Point mutations in a nanobody designed against a bacterial haloacid dehalogenase

The target was a bacterial haloacid dehalogenase, or possibly one domain of it. The site lay across a loop near its N-terminus and the adjoining helices and loops, which presented both polar and hydrophobic side chains.

Target sequence: MKKLYIFDMGGVLCCDFNDIPVISAYLGITEENFFVCAGGNFRELLDGKINSNEFWVRFSLRYGKKVKEELFGKFFNPGIIQGTKDIIEQLRNNSRVVCGTNTIDSHYYYLLNQGSYEIFDEVYASNLMGISKPDPDFYWHILRSECVKPEEAVFIDDTEENVLSAQKIGINSILFTDSDSLKTGLKN

Starting nanobody (VHH) sequence: EVQLVESGGGVVQPGGSLRLSCAASGFTFSDSLMYWYRQAAGIERELIASIYKDGRTFYVDSVKGRFTISRDNSENTMYLQMNSLRAEDTGLYYCAKFPRDSASIWEYYGDPLLVWGQGTLVTVSS

In silico complex, binder last:
Amino acid sequence: MKKLYIFDMGGVLCCDFNDIPVISAYLGITEENFFVCAGGNFRELLDGKINSNEFWVRFSLRYGKKVKEELFGKFFNPGIIQGTKDIIEQLRNNSRVVCGTNTIDSHYYYLLNQGSYEIFDEVYASNLMGISKPDPDFYWHILRSECVKPEEAVFIDDTEENVLSAQKIGINSILFTDSDSLKTGLKN
Amino acid sequence: EVQLVESGGGVVQPGGSLRLSCAASGFTFSDSLMYWYRQAAGIERELIASIYKDGRTFYVDSVKGRFTISRDNSENTMYLQMNSLRAEDTGLYYCAKFPRDSASIWEYYGDPLLVWGQGTLVTVSS
């Protein structure tokens, strides 16, 4: 058992996290054109430099038409991966389990209002921290806040780049593919 | 490895029906948001329908009321029931998913980040 377990949210505990295809179709544009209209403003959302309202204002200028409502919240319909939830509940009997997530304001407040973060002892969200994965400072912020050394923590994420970054600083890290594989990987 | 295999395409007259299937493997299908796209000659692929884990659906206006997306989690299969087919429905039909369901996926440059099947051809002609 490790002192600290750090779980990603999207693709690990929650599914159906990414609505870009649906939003793009709703706006009548391709996904490629969605990213053109978004520009660098996604990074600013993830780091909390702007909120979703400002994102859509900037997006609308490039899109050429006013986006009349906040679409990230509108189409956000995450599900729970029950196998991951069960693993977290079991780990919390003997360890501290926290969330380390790259997220945006509309998704964060939706999940907060649904009580989806209550399973965690603490939540470290990129938009509130001003730091996002795979920046090493993201992991160091969590480790310092939790008063643990890298070798005393486990990091679980479905994004290879995030996993490799955590491994580089010495955190035992698991690339999530499914909850059965995670259960096996944690026994090691 | 994620694999998506479409089937059920064919030649059909205007007003006819077809049912497409997408057999999925290499991931937890029951936890995945799934999509149907189509591509007509000389046009970029376009989303036509999606289905969430909880069964909620989205359709583009051009197919709403004529197409029905569904899933069978016990068989790891997604379906597209296509009714009242029109000549403009002719094209390659693809099922798709994101390889990772994470906000960080937004940072990738340029191309759609979806995993695609091989496609199944639907031809609507008299």
């Amino acid at each position: 058992m490790k002192k600290l377990y750090i779980f990603d949210m999207g693709g690990v505990l929650c599914c159906d996290f990414n609505d870009i295809p649906v939003i793009s179709a709703y706006l009548g544009i391709t996904e490629e054109n969605f990213f053109v209209c978004a520009g660098g403003n996604f990074r600013e959302l993830l780091d909390g430099k702007i909120n979703s309202n400002e994102f859509w204002v900037r997006f609308s200028l490039r899109y050429g038409k006013k986006v009349k409502e906040e679409l990230f919240g509108k189409f956000f319909n995450p599900g729970i991966i029950q196998g991951t939830k069960d693993i977290i509940e079991q780990l919390r009997n003997n360890s501290r389990v926290v969330c380390g997530t790259n997220t945006i304001d509309s998704h964060y407040y939706y999940l907060l209002n649904q009580g989806s973060y209550e399973i965690f002892d603490e939540v470290y969200a990129s938009n509130l921290m001003g730091i996002s994965k795979p920046d090493p400072d993201f992991y160091w912020h969590i480790l310092r806040s939790e008063c643990v050394k890298p070798e005393e923590a486990v990091f679980i994420d479905d994004t290879e780049e995030n996993v490799l970054s955590a491994q580089k600083i010495g955190i035992n890290s698991i690339l999530f593919t499914d909850s059965d594989s995670l259960k096996t990987g944690l026994k090691n | 490895e994620v694999q998506l295999v479409e089937s059920g395409g064919g030649v059909v007259q205007p007003g006819g029906s077809l049912r497409l299937s997408c057999a999925a493997s290499g991931f937890t299908f029951s936890d995945s948001l799934m999509y149907w796209y189509r591509q007509a000659a000389g046009i970029e692929r376009e989303l036509i329908a999606s289905i969430y884990k909880d069964g909620r659906t989205f359709y583009v206006d051009s197919v709403k009321g004529r197409f029905t997306i569904s899933r069978d989690n016990s068989e790891n299969t997604m379906y597209l029931q296509m009714n009242s087919l029109r000549a403009e429905d002719t094209g390659l039909y693809y099922c798709a998913k994101f390889p990772r369901d994470s906000a960080s996926i937004w940072e990738y440059y340029g191309d759609p980040l979806l995993v695609w099947g091989q496609g199944t051809l639907v031809t609507v002609s008299s």

All structures and binding outcomes described here were computed rather than measured. Residues are numbered sequentially along each chain, not by an antibody scheme. Each trial mutated the incumbent, meaning the best nanobody so far, and was compared with it.

1. D31M replaced a CDR1 aspartate that lay against target I81. The mutation was predicted to be strongly deleterious, and the starting design was retained. No reliable pose emerged, so a poor fit for a longer, nonpolar side chain could only be inferred.

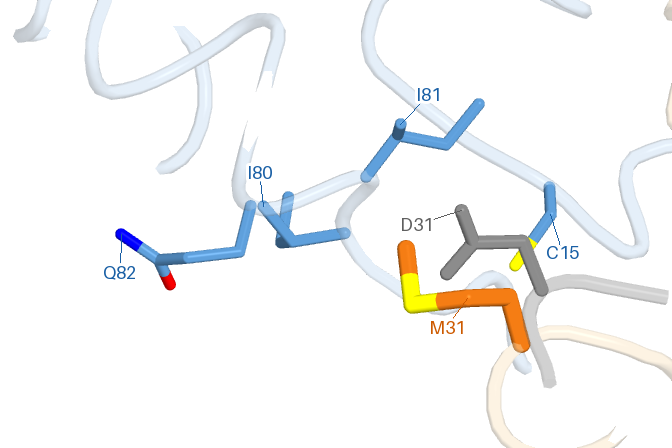
D31M beside target C15, I80, I81 and Q82, with the old side chain gray, the new one orange and target residues blue. Here and below, any dashes link polar atoms that lie close in one sampled model; only those that persist from model to model count as bonds in the text.

2. F58L altered a CDR2 phenylalanine resting on V22 and A25 of a target helix. The variant was a far poorer predicted binder, with an uncertain placement. Leucine is also hydrophobic, which suggested that this patch needed the ring's size or flat shape.

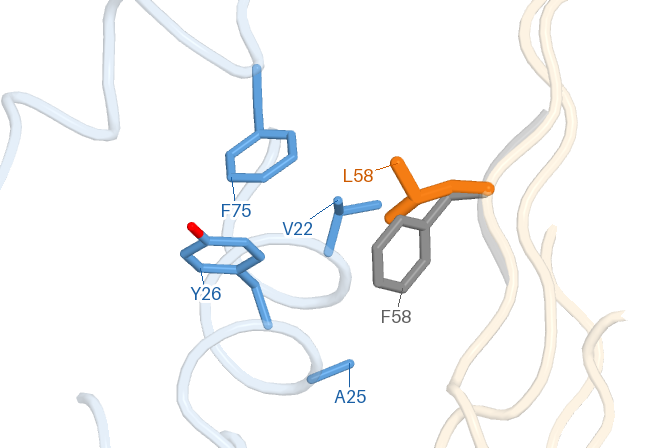
F58L overlaid on the earlier pose, with target V22, A25, Y26 and F75.

3. S102D and I105Y changed CDR3, where the serine grazed target G10 and D158 and the isoleucine grazed target N18. Together they were predicted to weaken binding greatly, leaving no dependable contacts to inspect. Repulsion from target D158 and crowding by the tyrosine were both plausible, but neither mutation was tested alone.

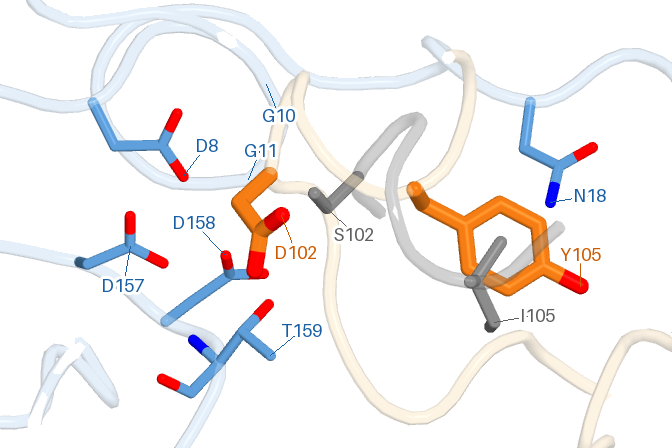
S102D and I105Y overlaid on the earlier pose, with target residues including G10, N18 and D158.

4. D31Y and F98Y placed tyrosines at a CDR1 position touching target I81 and a CDR3 position touching target N18 and P21. The pair was predicted to be deleterious. The complex could not be modelled with confidence, and either the bulk at 31 or the added hydroxyl at 98 might have been responsible.

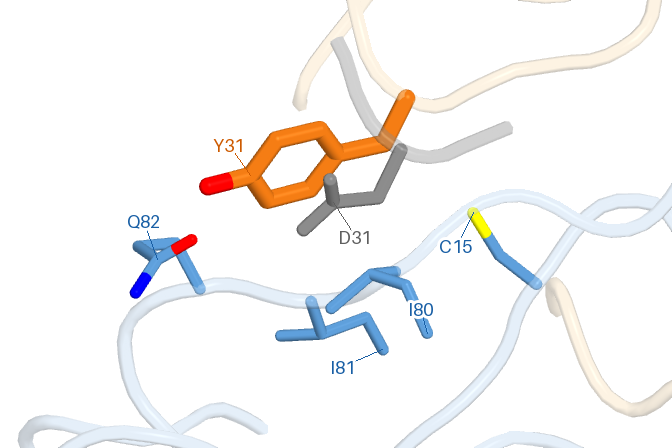
D31Y with target C15, I80, I81 and Q82.

5. R56F replaced a CDR2 arginine that lay along target N77 and hydrogen-bonded to it. Predicted binding weakened sharply. Although no trustworthy pose was available, a rigid, uncharged ring probably suited this polar neighbour less than a flexible, charged chain did.

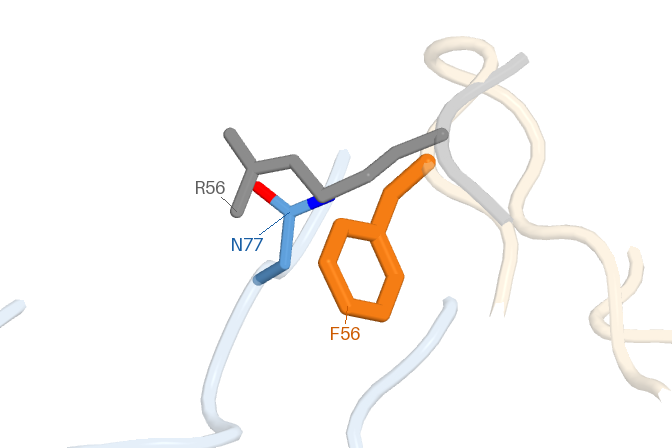
R56F overlaid on the earlier pose, with target N77.

6. D31W put tryptophan in place of the aspartate next to target I81. The result was a much poorer predicted binder whose orientation was unresolved. Taken with D31M, it suggested that large hydrophobic residues fitted badly here, despite the neighbouring isoleucine.

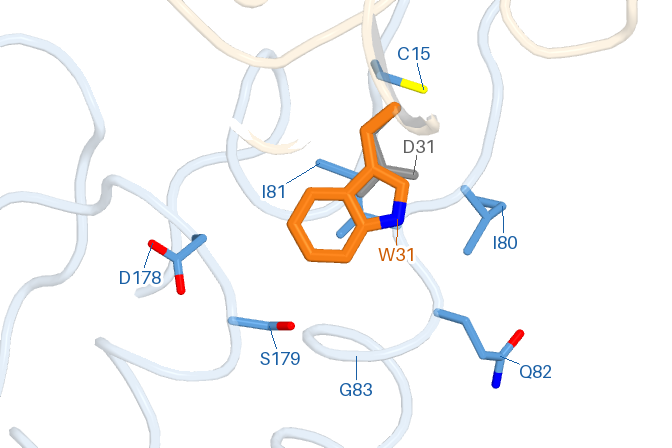
D31W overlaid on the earlier pose, with target residues including C15, I81 and D178.

7. D54E lengthened a CDR2 aspartate hydrogen-bonded to target N77, while F58M replaced the ring over target V22 and A25. The combination was predicted to be highly deleterious and gave no reliable pose. Glutamate may have overreached its partner, or methionine may have covered the helix less well; the effects could not be separated.

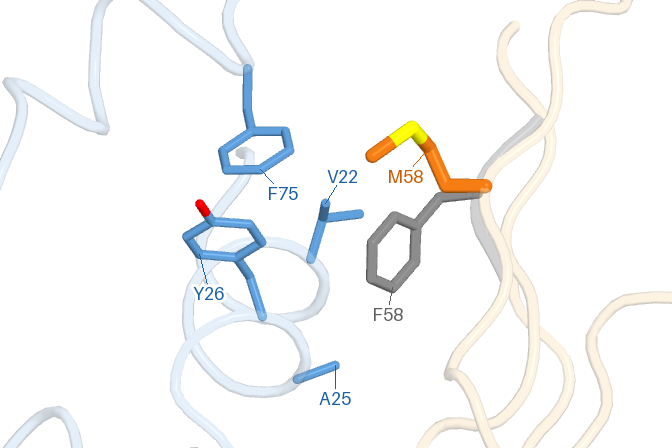
F58M overlaid on the earlier pose, with target V22, A25, Y26 and F75.

8. E107D shortened a CDR3 glutamate in marginal contact with target N102 and K133. This was predicted to weaken binding substantially, and the variant could not be placed confidently. Such light contacts did not explain the loss, although the conserved charge pointed to reach or loop conformation.

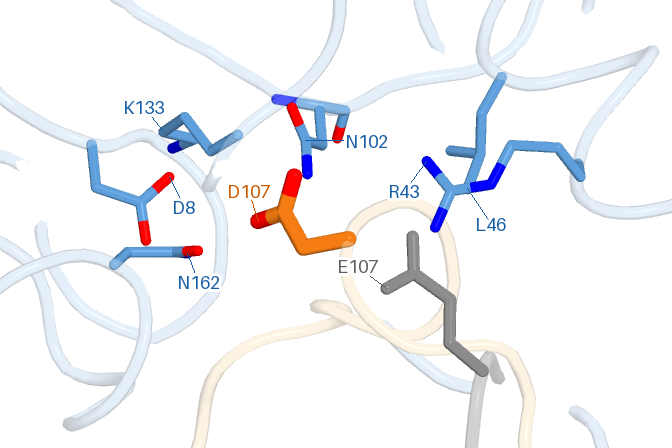
E107D overlaid on the earlier pose, with target residues including R43, N102 and K133.

9. F58H exchanged the phenyl ring on target V22 and A25 for an imidazole. The variant was a far poorer predicted binder, so the starting design remained the incumbent. Its contacts were uncertain, but histidine and leucine together implied that the patch favored a side chain both large and nonpolar.

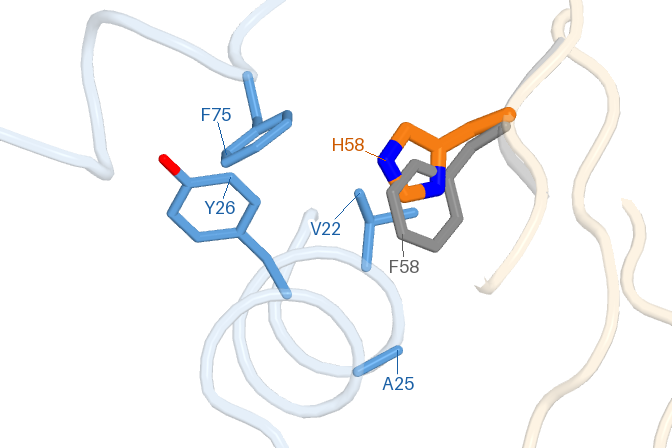
F58H overlaid on the earlier pose, with target V22, A25, Y26 and F75.

10. K53S replaced a CDR2 lysine that touched target C15, hydrogen-bonded to the backbone of target I80 and used its own backbone to bond with target D16. The mutation was predicted to be strongly beneficial and was carried forward. Serine kept the backbone bond and added a side-chain hydrogen bond to D16, while binder L113 gained contact with target E31. A short hydroxyl-bearing residue probably fitted the target loop better.

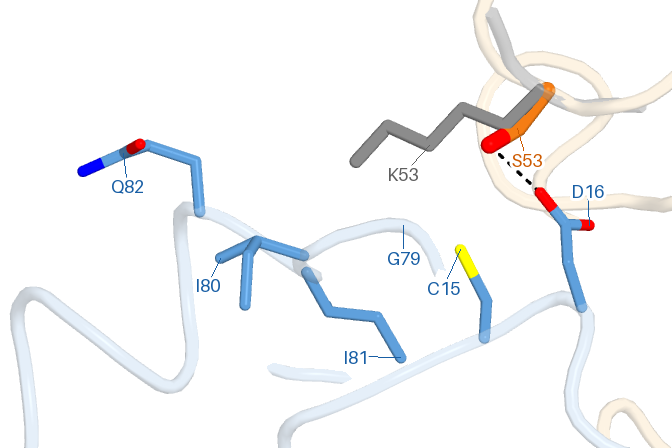
K53S with target residues including C15, D16 and I80.

11. D101N and L113Y modified CDR3, where the aspartate touched target C15 and shared a backbone hydrogen bond with target G11, and the leucine lay against target E31 and F35. The pair was predicted to be neutral and was not kept. Binder N101 only brushed target C15 and D16, Y113 preserved the leucine's contacts, and binder Y108 reached target F35. Losses and gains may have cancelled.

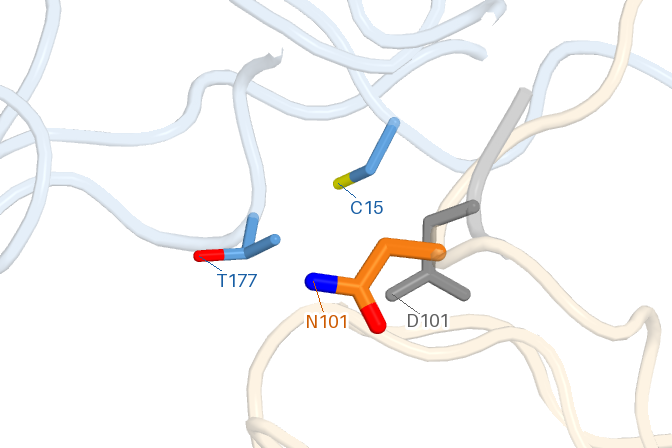
D101N with target C15 and T177.

12. S53R substituted arginine for the serine hydrogen-bonded to target D16. Binding was predicted to weaken markedly, and serine stayed. Arginine rested on target C15 and D16 without those bonds. Binder D31 also lost target I81, binder Y52 its packing against target D19, and binder D101 its bond to target G11. A long basic chain apparently disturbed the surrounding loops, despite the nearby acid.

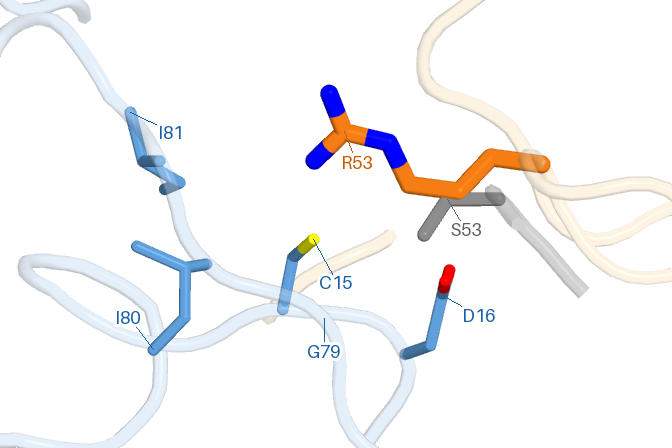
S53R with target C15, D16, G79, I80 and I81.

13. F98N and P112N introduced asparagines into CDR3, replacing a ring against target N18 and P21 and a proline with no persistent target contact. This variant was a better predicted binder and became the incumbent. Binder N98 touched and hydrogen-bonded to target N18, N112 made no lasting contact, and binder Y52 lost its bond and packing with target D19. The new polar contact offered one explanation, but removing proline might also have relaxed the loop.

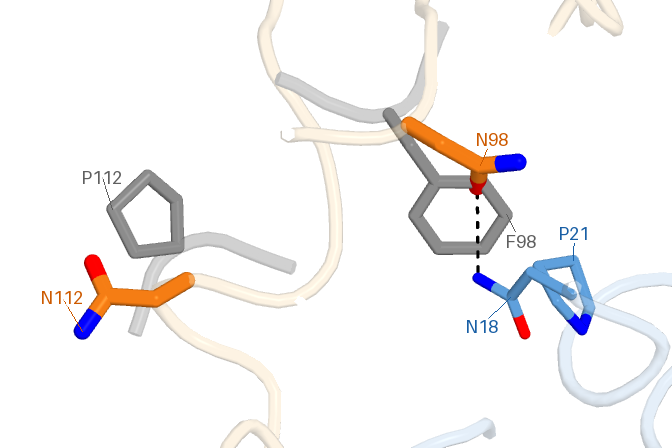
F98N and P112N with target N18 and P21.

14. R56K exchanged the arginine that touched and hydrogen-bonded to target N77 for lysine. The mutation was predicted to strengthen binding and was adopted. Lysine stayed against N77 without the hydrogen bond, so the contacts did not account for the gain. Comparison with R56F suggested that flexibility or positive charge mattered more than that bond.

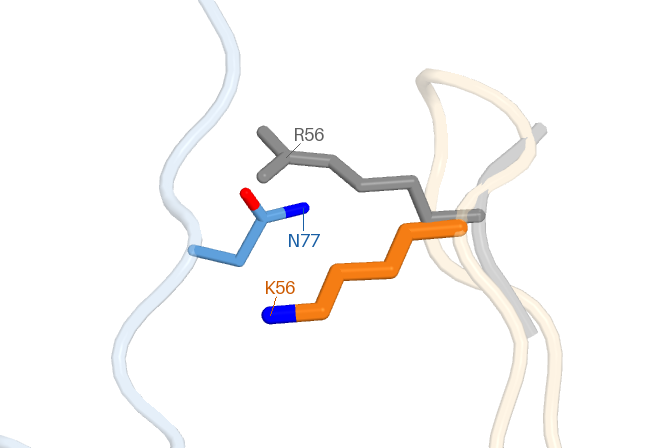
R56K with target N77.

15. D31S shortened the CDR1 aspartate, which by then touched both target C15 and I81. Predicted binding was essentially unchanged, and the incumbent stood. Serine retained only the C15 contact, while binder I105 settled against target N18. The negative charge thus seemed dispensable in this background.

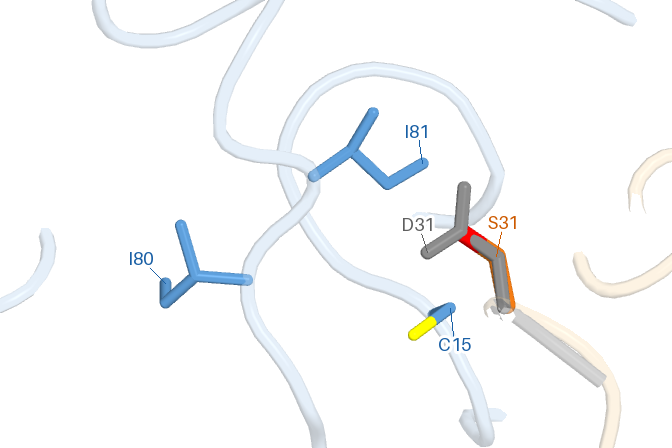
D31S with target C15, I80 and I81.

16. D31N converted the same aspartate, beside target C15 and I81, to its amide. The change was predicted to be neutral and was not carried forward. Both contacts survived, consistent with a preference for small polar residues, although the bulky alternatives had been tested on a different incumbent.

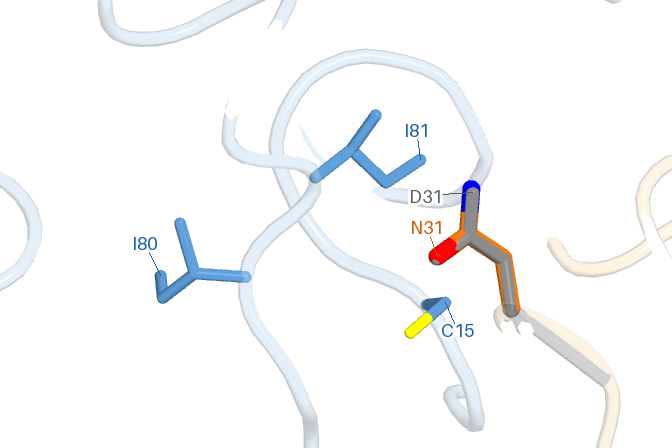
D31N with target C15, I80 and I81.

17. Y108L replaced a CDR3 tyrosine that had no consistent partner on the target. The variant was neither a better nor a poorer predicted binder, and tyrosine was kept. Leucine also found no partner, which probably explained the tolerance.

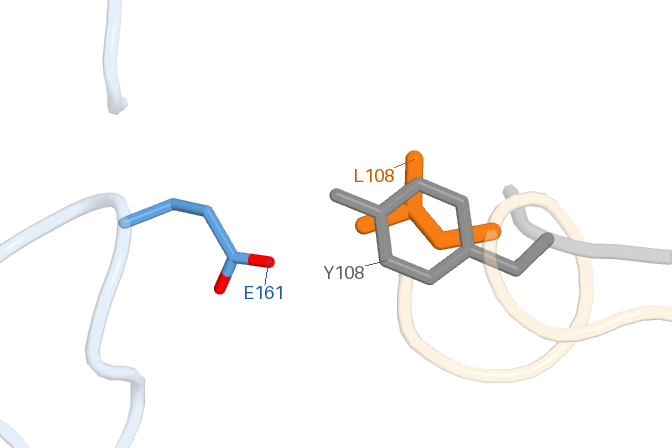
Y108L with target E161.

18. S104N enlarged a CDR3 serine that skimmed target N102 and T159. The predicted effect was neutral, leaving the incumbent in place. Asparagine lightly touched target N102, K133 and N162, and binder I105 gained contact with target N18. These interactions were presumably too peripheral to matter.

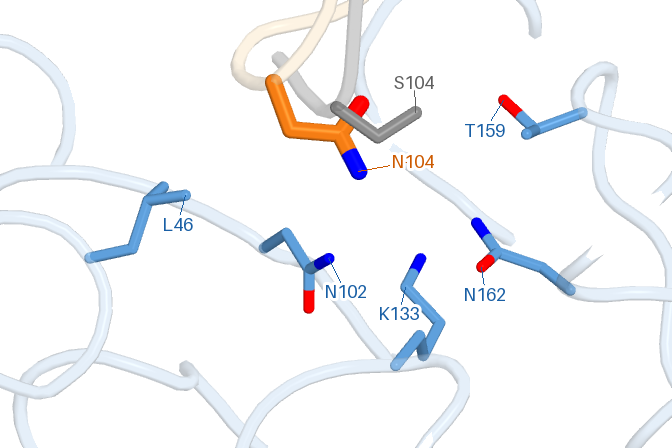
S104N with target L46, N102, K133, T159 and N162.

The best design overall came from trial 14 and carried K53S, R56K, F98N and P112N. It was a far better predicted binder than the starting nanobody, and its interface was modelled with confidence.

Final sequence: EVQLVESGGGVVQPGGSLRLSCAASGFTFSDSLMYWYRQAAGIERELIASIYSDGKTFYVDSVKGRFTISRDNSENTMYLQMNSLRAEDTGLYYCAKNPRDSASIWEYYGDNLLVWGQGTLVTVSS

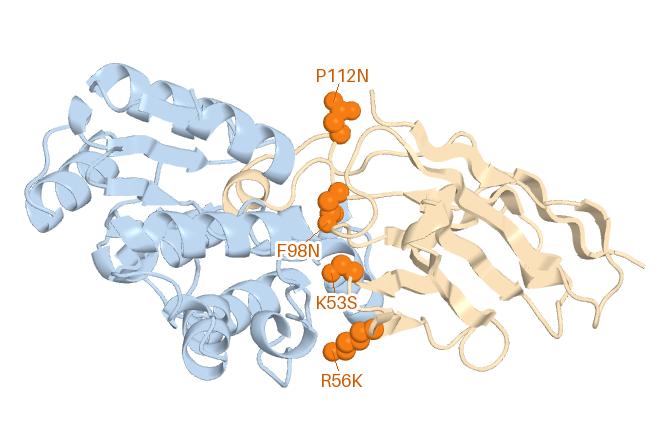
The whole final complex, with the target pale blue, the binder pale orange and side chains differing from the start as orange spheres.

The predictions favored a binder that met the target loop from C15 to D19 with compact hydrogen-bonding groups. The clearest case was serine at binder position 53, facing target D16. Asparagine at 98, facing target N18, was favored only as tested, together with P112N. Binder L33, Y35 and D101 also hydrogen-bonded to this loop. Beside it, the predictions favored phenylalanine at 58, covering target V22, A25, Y26 and F75, and lysine at 56, which joined binder Y52 and D54 around target N77.

In the final model, binder E107 formed a salt bridge with target R43, which may explain the preference for glutamate's length. Binder W106 lay among target I20, F42, F72 and H107, and framework Y37 and L47 met the target helices, although these binder positions were never varied.

The predictions disfavored long basic residues at binder position 53, bulky hydrophobic residues at 31, phenylalanine at 56, smaller or more polar replacements at 58, and a shorter acid at 107. They tolerated small polar residues at 31 and the substitutions tried at the peripheral positions 104 and 108.